Engineer: The target is a barstar (barnase inhibitor) domain-containing protein from Bacteroidota, possibly just one domain of it. The binder is an antibody Fv, numbered sequentially along each chain.

Target sequence: MWSDSLYYLNIFHDEELSVHHNTTELIDFLKTIPELKQTGNFTFSNSSQFSIAIDLILLYTRHLNSWNDNDTDQSKTNLIAIVCTKDNLENFERLKRIFIKIAAFVNWKLEDEHTDDGIENYIIWSPG

Starting design: VH: EVKLEESGGGLVQPGGSMKLSCVASGFYFGLFFINWVRQSPEKGLDWVAEISIPLLENVTHYAESVKGRFTISRDDSKNSVYLQMNNLRPEDTGIYYCTPMNPRVSYWGQGTLVTVSA VL: DVVMTQTPLSLPVSLGDQASISCRSSQSLDKSRRNSALHWFLQKPGQSPKLLIYKTSKLASGVPERFSGSGSGTDFTLKISRVEAEDLGVYFCSQGRYNTLTFGGGTKLEIK

Predicted complex (target, then binder):
Amino acid sequence: MWSDSLYYLNIFHDEELSVHHNTTELIDFLKTIPELKQTGNFTFSNSSQFSIAIDLILLYTRHLNSWNDNDTDQSKTNLIAIVCTKDNLENFERLKRIFIKIAAFVNWKLEDEHTDDGIENYIIWSPG
Amino acid sequence: EVKLEESGGGLVQPGGSMKLSCVASGFYFGLFFINWVRQSPEKGLDWVAEISIPLLENVTHYAESVKGRFTISRDDSKNSVYLQMNNLRPEDTGIYYCTPMNPRVSYWGQGTLVTVSA
Amino acid sequence: DVVMTQTPLSLPVSLGDQASISCRSSQSLDKSRRNSALHWFLQKPGQSPKLLIYKTSKLASGVPERFSGSGSGTDFTLKISRVEAEDLGVYFCSQGRYNTLTFGGGTKLEIK
Repeated sequence: MWSDSLYYLNIFHDEELSVHHNTTELIDFLKTIPELKQTGNFTFSNSSQFSIAIDLILLYTRHLNSWNDNDTDQSKTNLIAIVCTKDNLENFERLKRIFIKIAAFVNWKLEDEHTDDGIENYIIWSPG
Repeated sequence: EVKLEESGGGLVQPGGSMKLSCVASGFYFGLFFINWVRQSPEKGLDWVAEISIPLLENVTHYAESVKGRFTISRDDSKNSVYLQMNNLRPEDTGIYYCTPMNPRVSYWGQGTLVTVSA
Repeated sequence: DVVMTQTPLSLPVSLGDQASISCRSSQSLDKSRRNSALHWFLQKPGQSPKLLIYKTSKLASGVPERFSGSGSGTDFTLKISRVEAEDLGVYFCSQGRYNTLTFGGGTKLEIK
């Protein structure tokens, strides 16, 4: 069903999604990341300078399981959902550095939904 | 709002061919694995085929009962997934659902009926 | 292939009763890089299946807290603390491990 070839990562404050960040400010920050390129109003993908495939979506939703394209808001973002390809440990460390930078900017945690060794909802990084 | 519409079902004789379509909207289609699942009174829910996402080069998997006869494909520019069914058998009869899935979400359409009968 | 076995096949209840449905897999679902792919679906009369519980115990969007899921390995359970009329229908468990998707045979929850 789900491929062993994908990371599913999330950046959010808490499971209730009770905290938001300004969407425009977040988009402006994401545009400064050379590994990313904006592909839609609320979406980013890997830039041509980065060989690991990434899709990233800015959401405003009440539920972590929302992937609706109507769950976006021009001023509020409370969830950053990320799908990217697996390769090797070195490349995973490169991916983590990118996503930790984003998590630190919004002061939220970075979660791996399914670690390689079977841990659900593992917190890769937390502020503070 | 998530919307899924399966189409293309109907009555077909054994050995015949049929192509099902599913058109989606309201979610980020390119991030979802798409499955076809069929339902009949005799077999219940019966998985048919899966296509992955563009990030994984759209890798496909099939149930043993349909390998070599069925082909799943997707066109993300049209938010659509297809199931080409060849050499149909009476046991392929059922309601066919298009089911986009990821680790937290499973969407289902209303289904399209395929009847394989002489 | 992984075989999913549900019990009971039919579960007659009165409104307000507690209900419990069991799902057993022929292979362990614990060890996987994509791991807990045990889901529960509800199909109400005349409708398509809808996701109820994902990853063994997580409630899907809009599902009331009277529903709960638990289990590990080969044994999984769905519970309803107080059955309401809108809970009637057929419950299916599923697994999505090993590049296959397989479903249990279903449990019909119906009023006595």

Where is the site?

Analyst: It spans several target strands and nearby loops, including the N-terminus and the stretches around Trp67 and His114. Structures and binding effects here are presumably reasonable computed guesses, not measurements. Each variant builds on the reference, the best design so far, initially the starting one.

Engineer: What about heavy phenylalanine 33 to leucine, heavy arginine 104 to leucine and light arginine 34 to glutamine?

Analyst: Phe33 rests on target Met1, Trp2, Ser3 and Leu6. Arg104 forms salt bridges with target Glu111 and Glu113, and Arg34 with Asp4. The trio is predicted to diminish binding and is dropped. Leu33 reaches only Ser3 and those bridges vanish, though no substitution can be singled out.

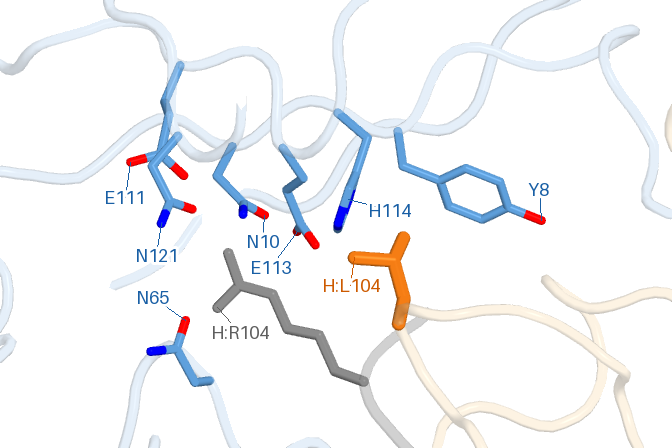
Heavy arginine 104 to leucine near target Glu111 and Glu113, with the old side chain gray, the new orange and target residues blue. These views use one predicted model apiece and draw its polar contacts as dashes; a bond that most other predictions lack is treated as absent in the text.

Engineer: And heavy phenylalanine 27 to glycine, tyrosine 28 to aspartate and phenylalanine 33 to leucine?

Analyst: Phe27 grazes the target's Trp67 loop, Tyr28 lies against Thr43, Ile57, Asn68 and Asp69, and Phe33 covers the N-terminus. Predicted binding is far weaker. No reliable pose emerges, perhaps because so much aromatic surface disappears at once.

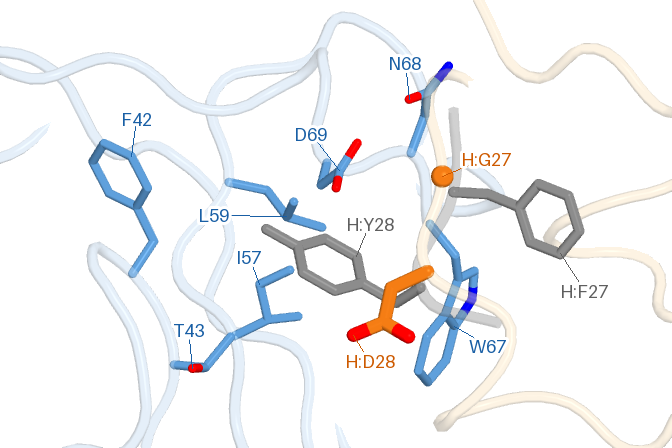
Heavy tyrosine 28 to aspartate and phenylalanine 27 to glycine, near target Ile57, Trp67 and Asp69.

Engineer: Light arginine 34 to leucine, alone?

Analyst: Arg34 pairs with target Asp4 but also sits near the like-charged Lys86. Predicted binding is about unchanged, so the reference stays. Leucine makes no lasting contact; the lost attraction and repulsion may cancel.

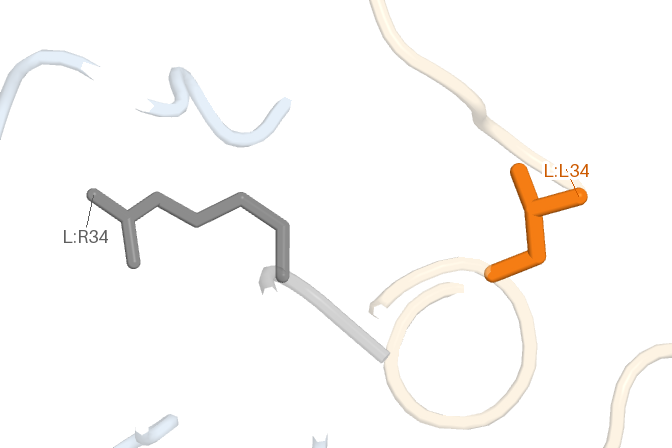
Light arginine 34 to leucine, with no target residue close enough to draw.

Engineer: What does light aspartate 30 to valine do?

Analyst: Asp30 has no stable target contact. The variant performs comparably in silico and is not kept. Valine also stays clear, and although light Lys31 gains a salt bridge to target Asp4, contacts elsewhere are lost.

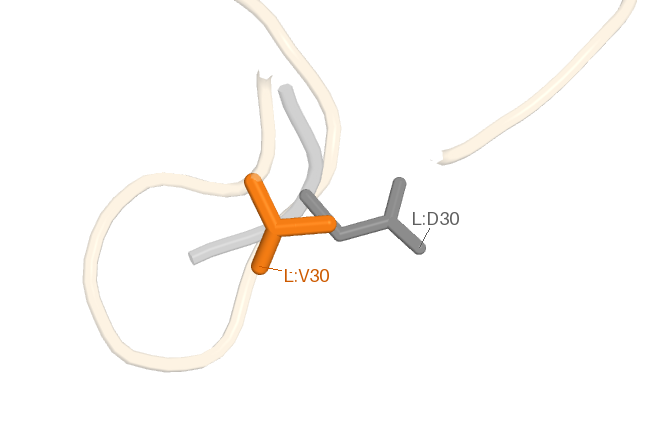
Light aspartate 30 to valine, with no target residue nearby.

Engineer: Light leucine 29 to valine?

Analyst: Leu29 is off the interface. The substitution is expected to make little difference and is left out. Valine is equally uninvolved, which probably explains it.

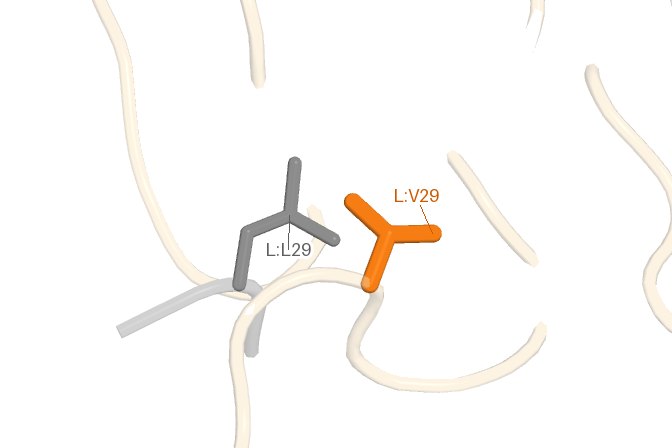
Light leucine 29 to valine, with no target residue in range.

Engineer: How about heavy arginine 104 to histidine?

Analyst: Besides bridging target Glu111 and Glu113, the arginine leans on Leu64 and Asn65. This variant is expected to be a stronger binder and becomes the reference. Histidine hydrogen-bonds to Glu113 and the Asn65 backbone. A compact polar ring may suit this spot better than a long, flexible cation.

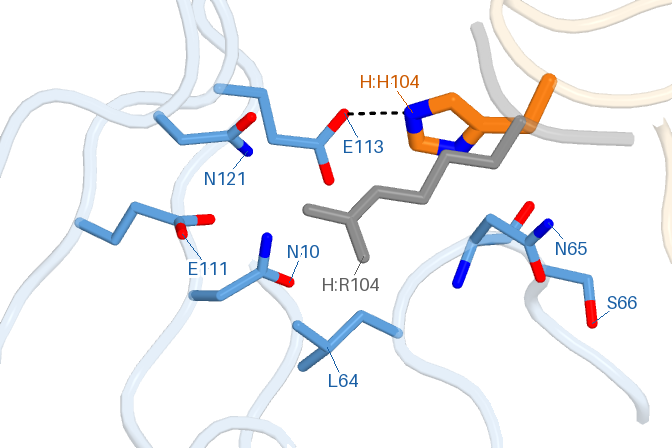
Heavy arginine 104 to histidine, beside target Asn65, Glu111 and Glu113.

Engineer: Heavy proline 103 to tryptophan, with light asparagine 35 to glutamine and light glycine 96 to phenylalanine?

Analyst: Pro103 nestles against target Trp2 and Tyr8, Asn35 has no steady partner, and Gly96 skims Met1. The combination underperforms in silico and is discarded. Trp103 trades Tyr8 for His114, Phe96 meets Met1, and Gln35 stays free. The bulky rings may crowd the target's N-terminus, but their effects cannot be separated.

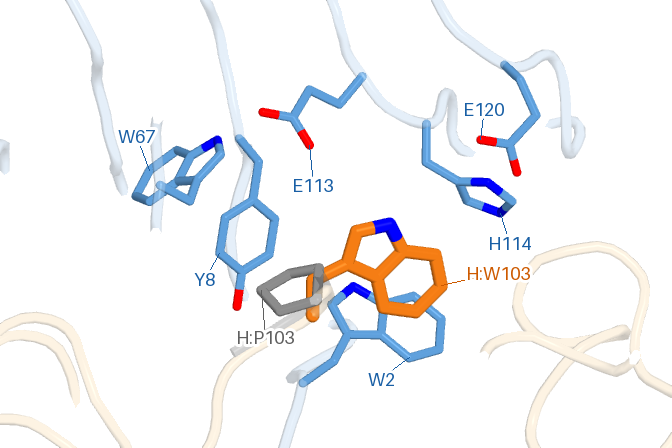
Heavy proline 103 to tryptophan, near target Trp2, Tyr8 and His114.

Engineer: Heavy glycine 30 to phenylalanine, with light lysine 31 to aspartate and light asparagine 35 to glutamine?

Analyst: None of the old residues touches the target consistently. Together the substitutions are predicted to boost binding, and all enter the reference. Phe30 settles on target Asp55, and Gln35 hydrogen-bonds to His114 and Glu120, while Asp31 lands near the like-charged Asp4. The added contacts plausibly outweigh that repulsion, but the credit belongs to the set.

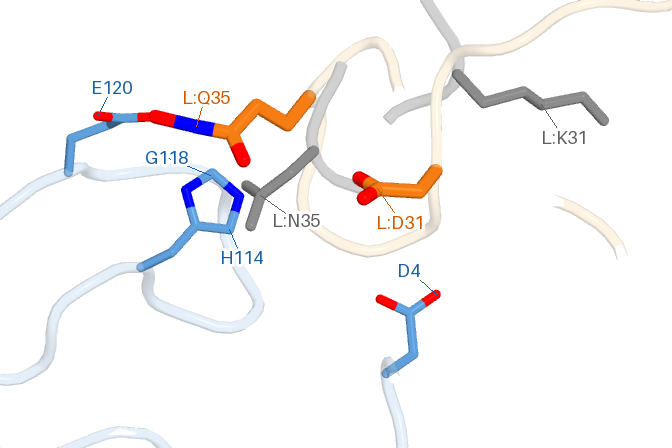
Light asparagine 35 to glutamine and lysine 31 to aspartate, near target Asp4, His114 and Glu120.

Engineer: Light asparagine 99 to tyrosine?

Analyst: Asn99 lacks a regular target partner. Predicted binding is similar, and the reference stands. Tyrosine finds no partner either, so its extra surface apparently goes unused.

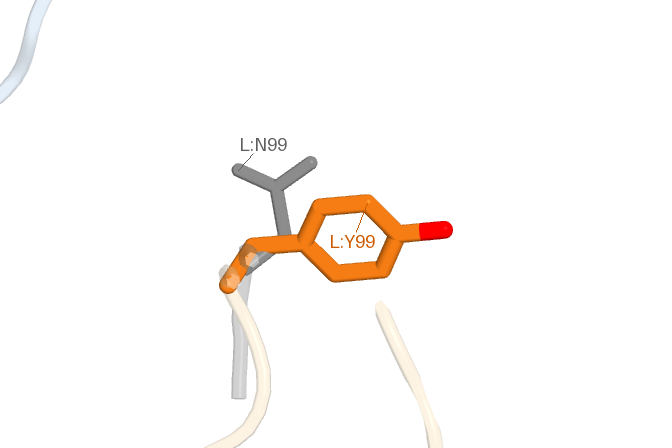
Light asparagine 99 to tyrosine, with no target residue close by.

Engineer: And heavy tyrosine 107 to tryptophan?

Analyst: Tyr107 just brushes target Ser66 and Asn68. The substitution is expected to be neutral and is not retained. Tryptophan holds no steady contact, suggesting a peripheral position.

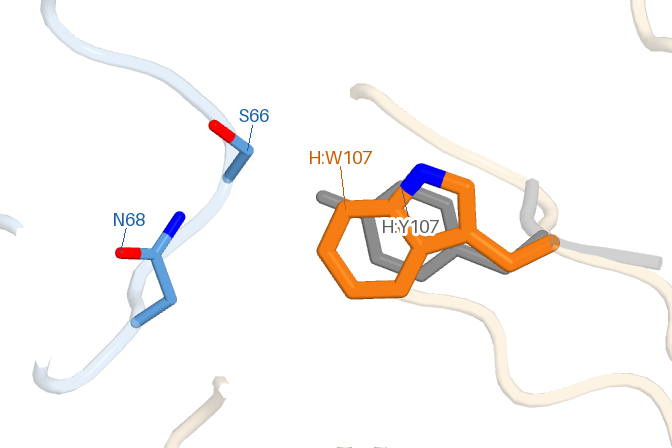
Heavy tyrosine 107 to tryptophan, near target Ser66 and Asn68.

Engineer: What happens with heavy leucine 56 to phenylalanine?

Analyst: Leu56 sits against target Leu6. The substitution is expected to hurt, so leucine stays. Phenylalanine touches both Ser5 and Leu6, while light Arg33 loses a backbone hydrogen bond to target His114. The ring might shift the fit, though the local contacts offer no clear explanation.

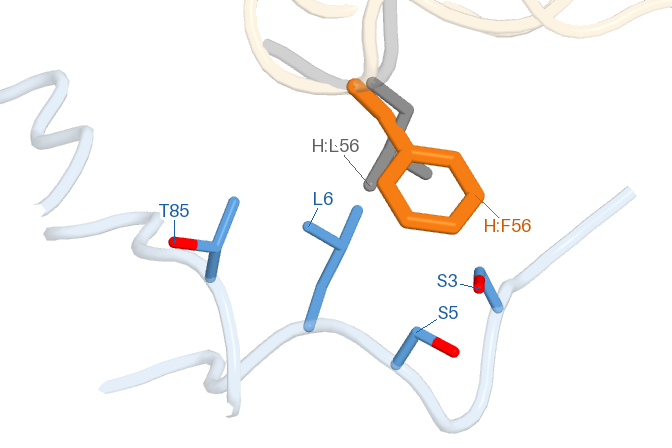
Heavy leucine 56 to phenylalanine, beside target Ser5 and Leu6.

Engineer: Light serine 32 to tryptophan?

Analyst: Ser32 hydrogen-bonds to target Asp4. Predicted binding is much the same, and serine remains. Tryptophan rests against Asp4 instead, perhaps exchanging one modest interaction for another.

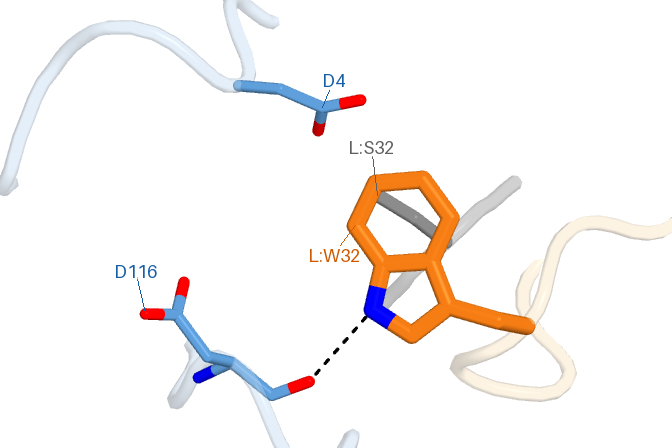
Light serine 32 to tryptophan, near target Asp4 and Asp116.

Engineer: What about heavy leucine 31 to glycine, proline 103 to phenylalanine and histidine 104 to serine?

Analyst: Leu31 fits among target Asp55, Ile57, Trp67 and Val83. Pro103 contacts Trp2 and Tyr8, and His104 engages Asn65 and Glu113. This is expected to be a much weaker binder and is set aside. The pose becomes uncertain, probably because hydrophobic packing, loop shape and hydrogen bonding are disturbed together.

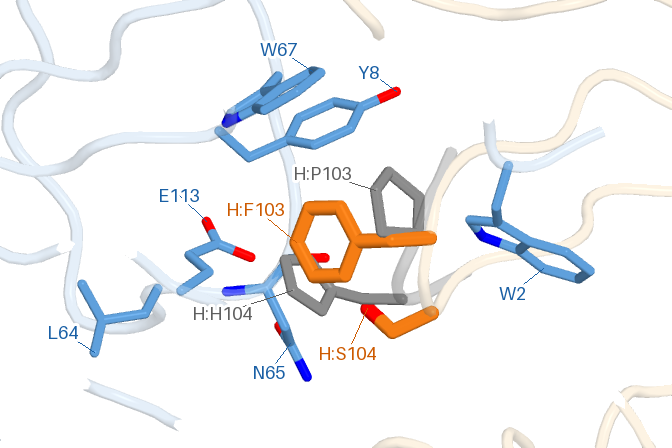
Heavy proline 103 to phenylalanine and histidine 104 to serine, near target Trp2, Tyr8, Asn65 and Glu113.

Engineer: Heavy leucine 55 to tryptophan?

Analyst: Leu55 lies on target Ala53, Ile54, Asp55 and Val83. The substitution is predicted to diminish binding sharply, so it is dropped. Tryptophan reaches Ser45 and Asn46 and hydrogen-bonds to Asp55, but leaves Val83, and heavy Phe32 loses target Trp67. The indole seems too large for leucine's seat, and the new polar contacts fail to compensate.

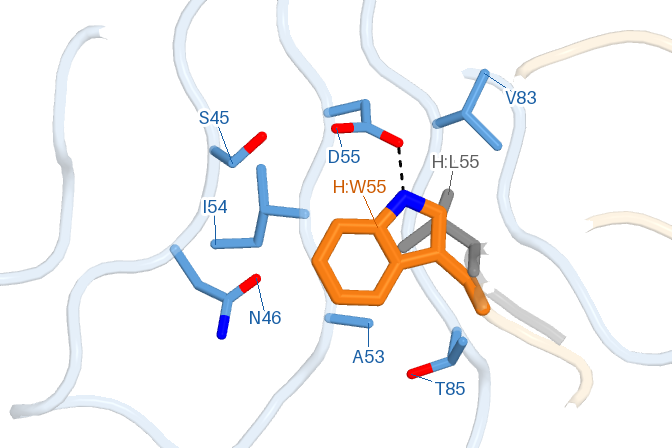
Heavy leucine 55 to tryptophan, near target Ser45, Ala53, Asp55 and Val83.

Engineer: Light alanine 37 to isoleucine?

Analyst: Ala37 makes no sustained target contact. The variant outperforms the reference in silico and replaces it. Isoleucine makes none either, but light Arg33 gains a salt bridge with target Asp116. Any benefit is presumably indirect, perhaps through steadying their shared loop.

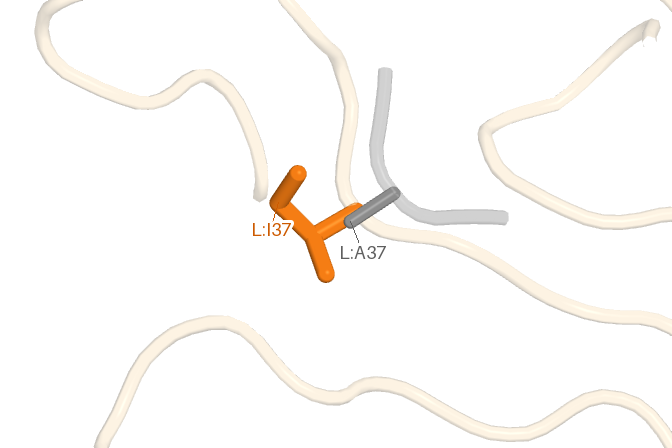
Light alanine 37 to isoleucine, with no target residue near enough to show.

Engineer: Heavy phenylalanine 30 to isoleucine?

Analyst: Phe30 lies against target Asp55. Predicted binding is weaker, so phenylalanine is retained. Isoleucine hardly reaches Asp55, suggesting that the ring's length and flat face matter more than hydrophobicity alone.

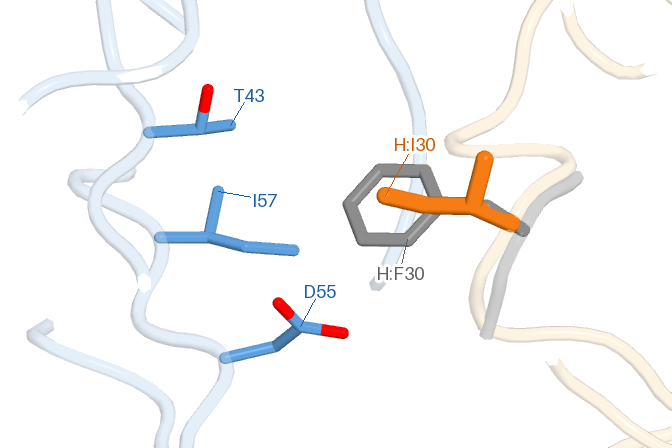
Heavy phenylalanine 30 to isoleucine, near target Thr43, Asp55 and Ile57.

Engineer: And heavy tyrosine 28 to isoleucine?

Analyst: Tyr28 spans target Thr43, Ile57, Trp67, Asn68 and Asp69, with a backbone hydrogen bond to Trp67. The variant underperforms in silico and is not adopted. Isoleucine keeps only Ile57, and heavy Phe32 again loses Trp67. A broad ring appears necessary to bridge the target's strands and this loop.

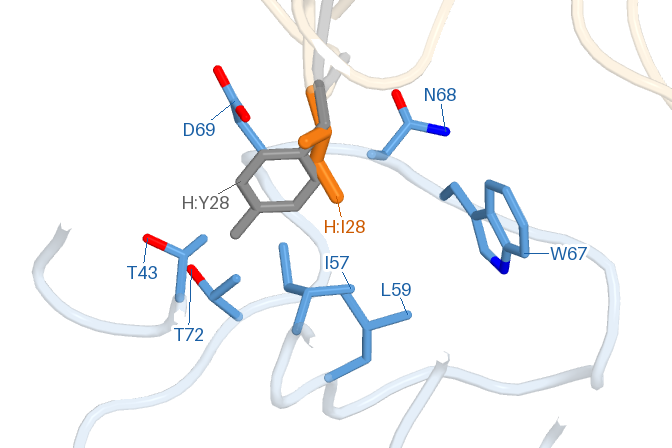
Heavy tyrosine 28 to isoleucine, near target Thr43, Ile57, Trp67 and Asp69.

Engineer: Which design is best overall?

Analyst: The one carrying heavy Phe30 and His104 with light Asp31, Gln35 and Ile37. Its predicted binding is far stronger than the starting design's, and its interface is modelled with confidence.

Final design: VH: EVKLEESGGGLVQPGGSMKLSCVASGFYFFLFFINWVRQSPEKGLDWVAEISIPLLENVTHYAESVKGRFTISRDDSKNSVYLQMNNLRPEDTGIYYCTPMNPHVSYWGQGTLVTVSA VL: DVVMTQTPLSLPVSLGDQASISCRSSQSLDDSRRQSILHWFLQKPGQSPKLLIYKTSKLASGVPERFSGSGSGTDFTLKISRVEAEDLGVYFCSQGRYNTLTFGGGTKLEIK

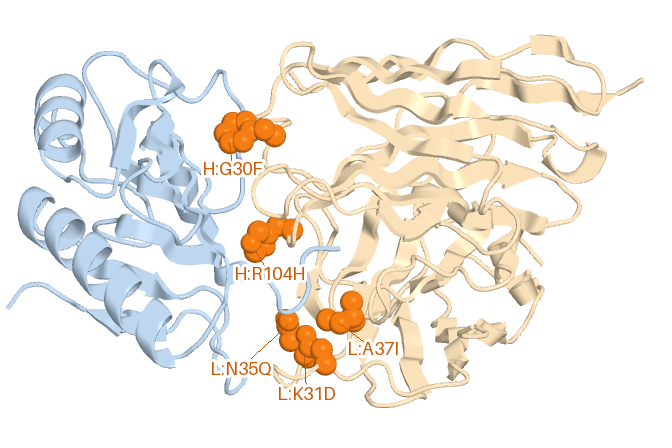
The final complex, target pale blue and binder pale orange, with side chains that differ from the start as orange spheres.

Engineer: So what does this target want from a binder?

Analyst: The predictions favor closely fitted hydrophobic side chains on the heavy chain. Tyr28 and Phe30 supply aromatic rings over the target surface around Asp55, Ile57 and Trp67, while Leu55 and Leu56 supply moderate aliphatic bulk against Val83 and Leu6. Heavy Leu31 covers target Ile57 and Trp67, and heavy Phe33 and Pro103 hold the target's N-terminal segment, although the evidence for these three comes only from combined substitutions. At heavy 104, histidine is preferred to arginine for engaging target Asn65 and Glu113.

On the light chain, the favored design has Arg33 bridging target Asp4 and Asp116, possibly supported by Ile37, and Gln35 against target His114. The single substitutions at light 29, 30, 32, 34 and 99 and heavy 107 offer little. The predictions argue against replacing the rings at heavy 28 and 30 with smaller side chains, putting aromatics at heavy 55 or 56, or disturbing several packing residues at once.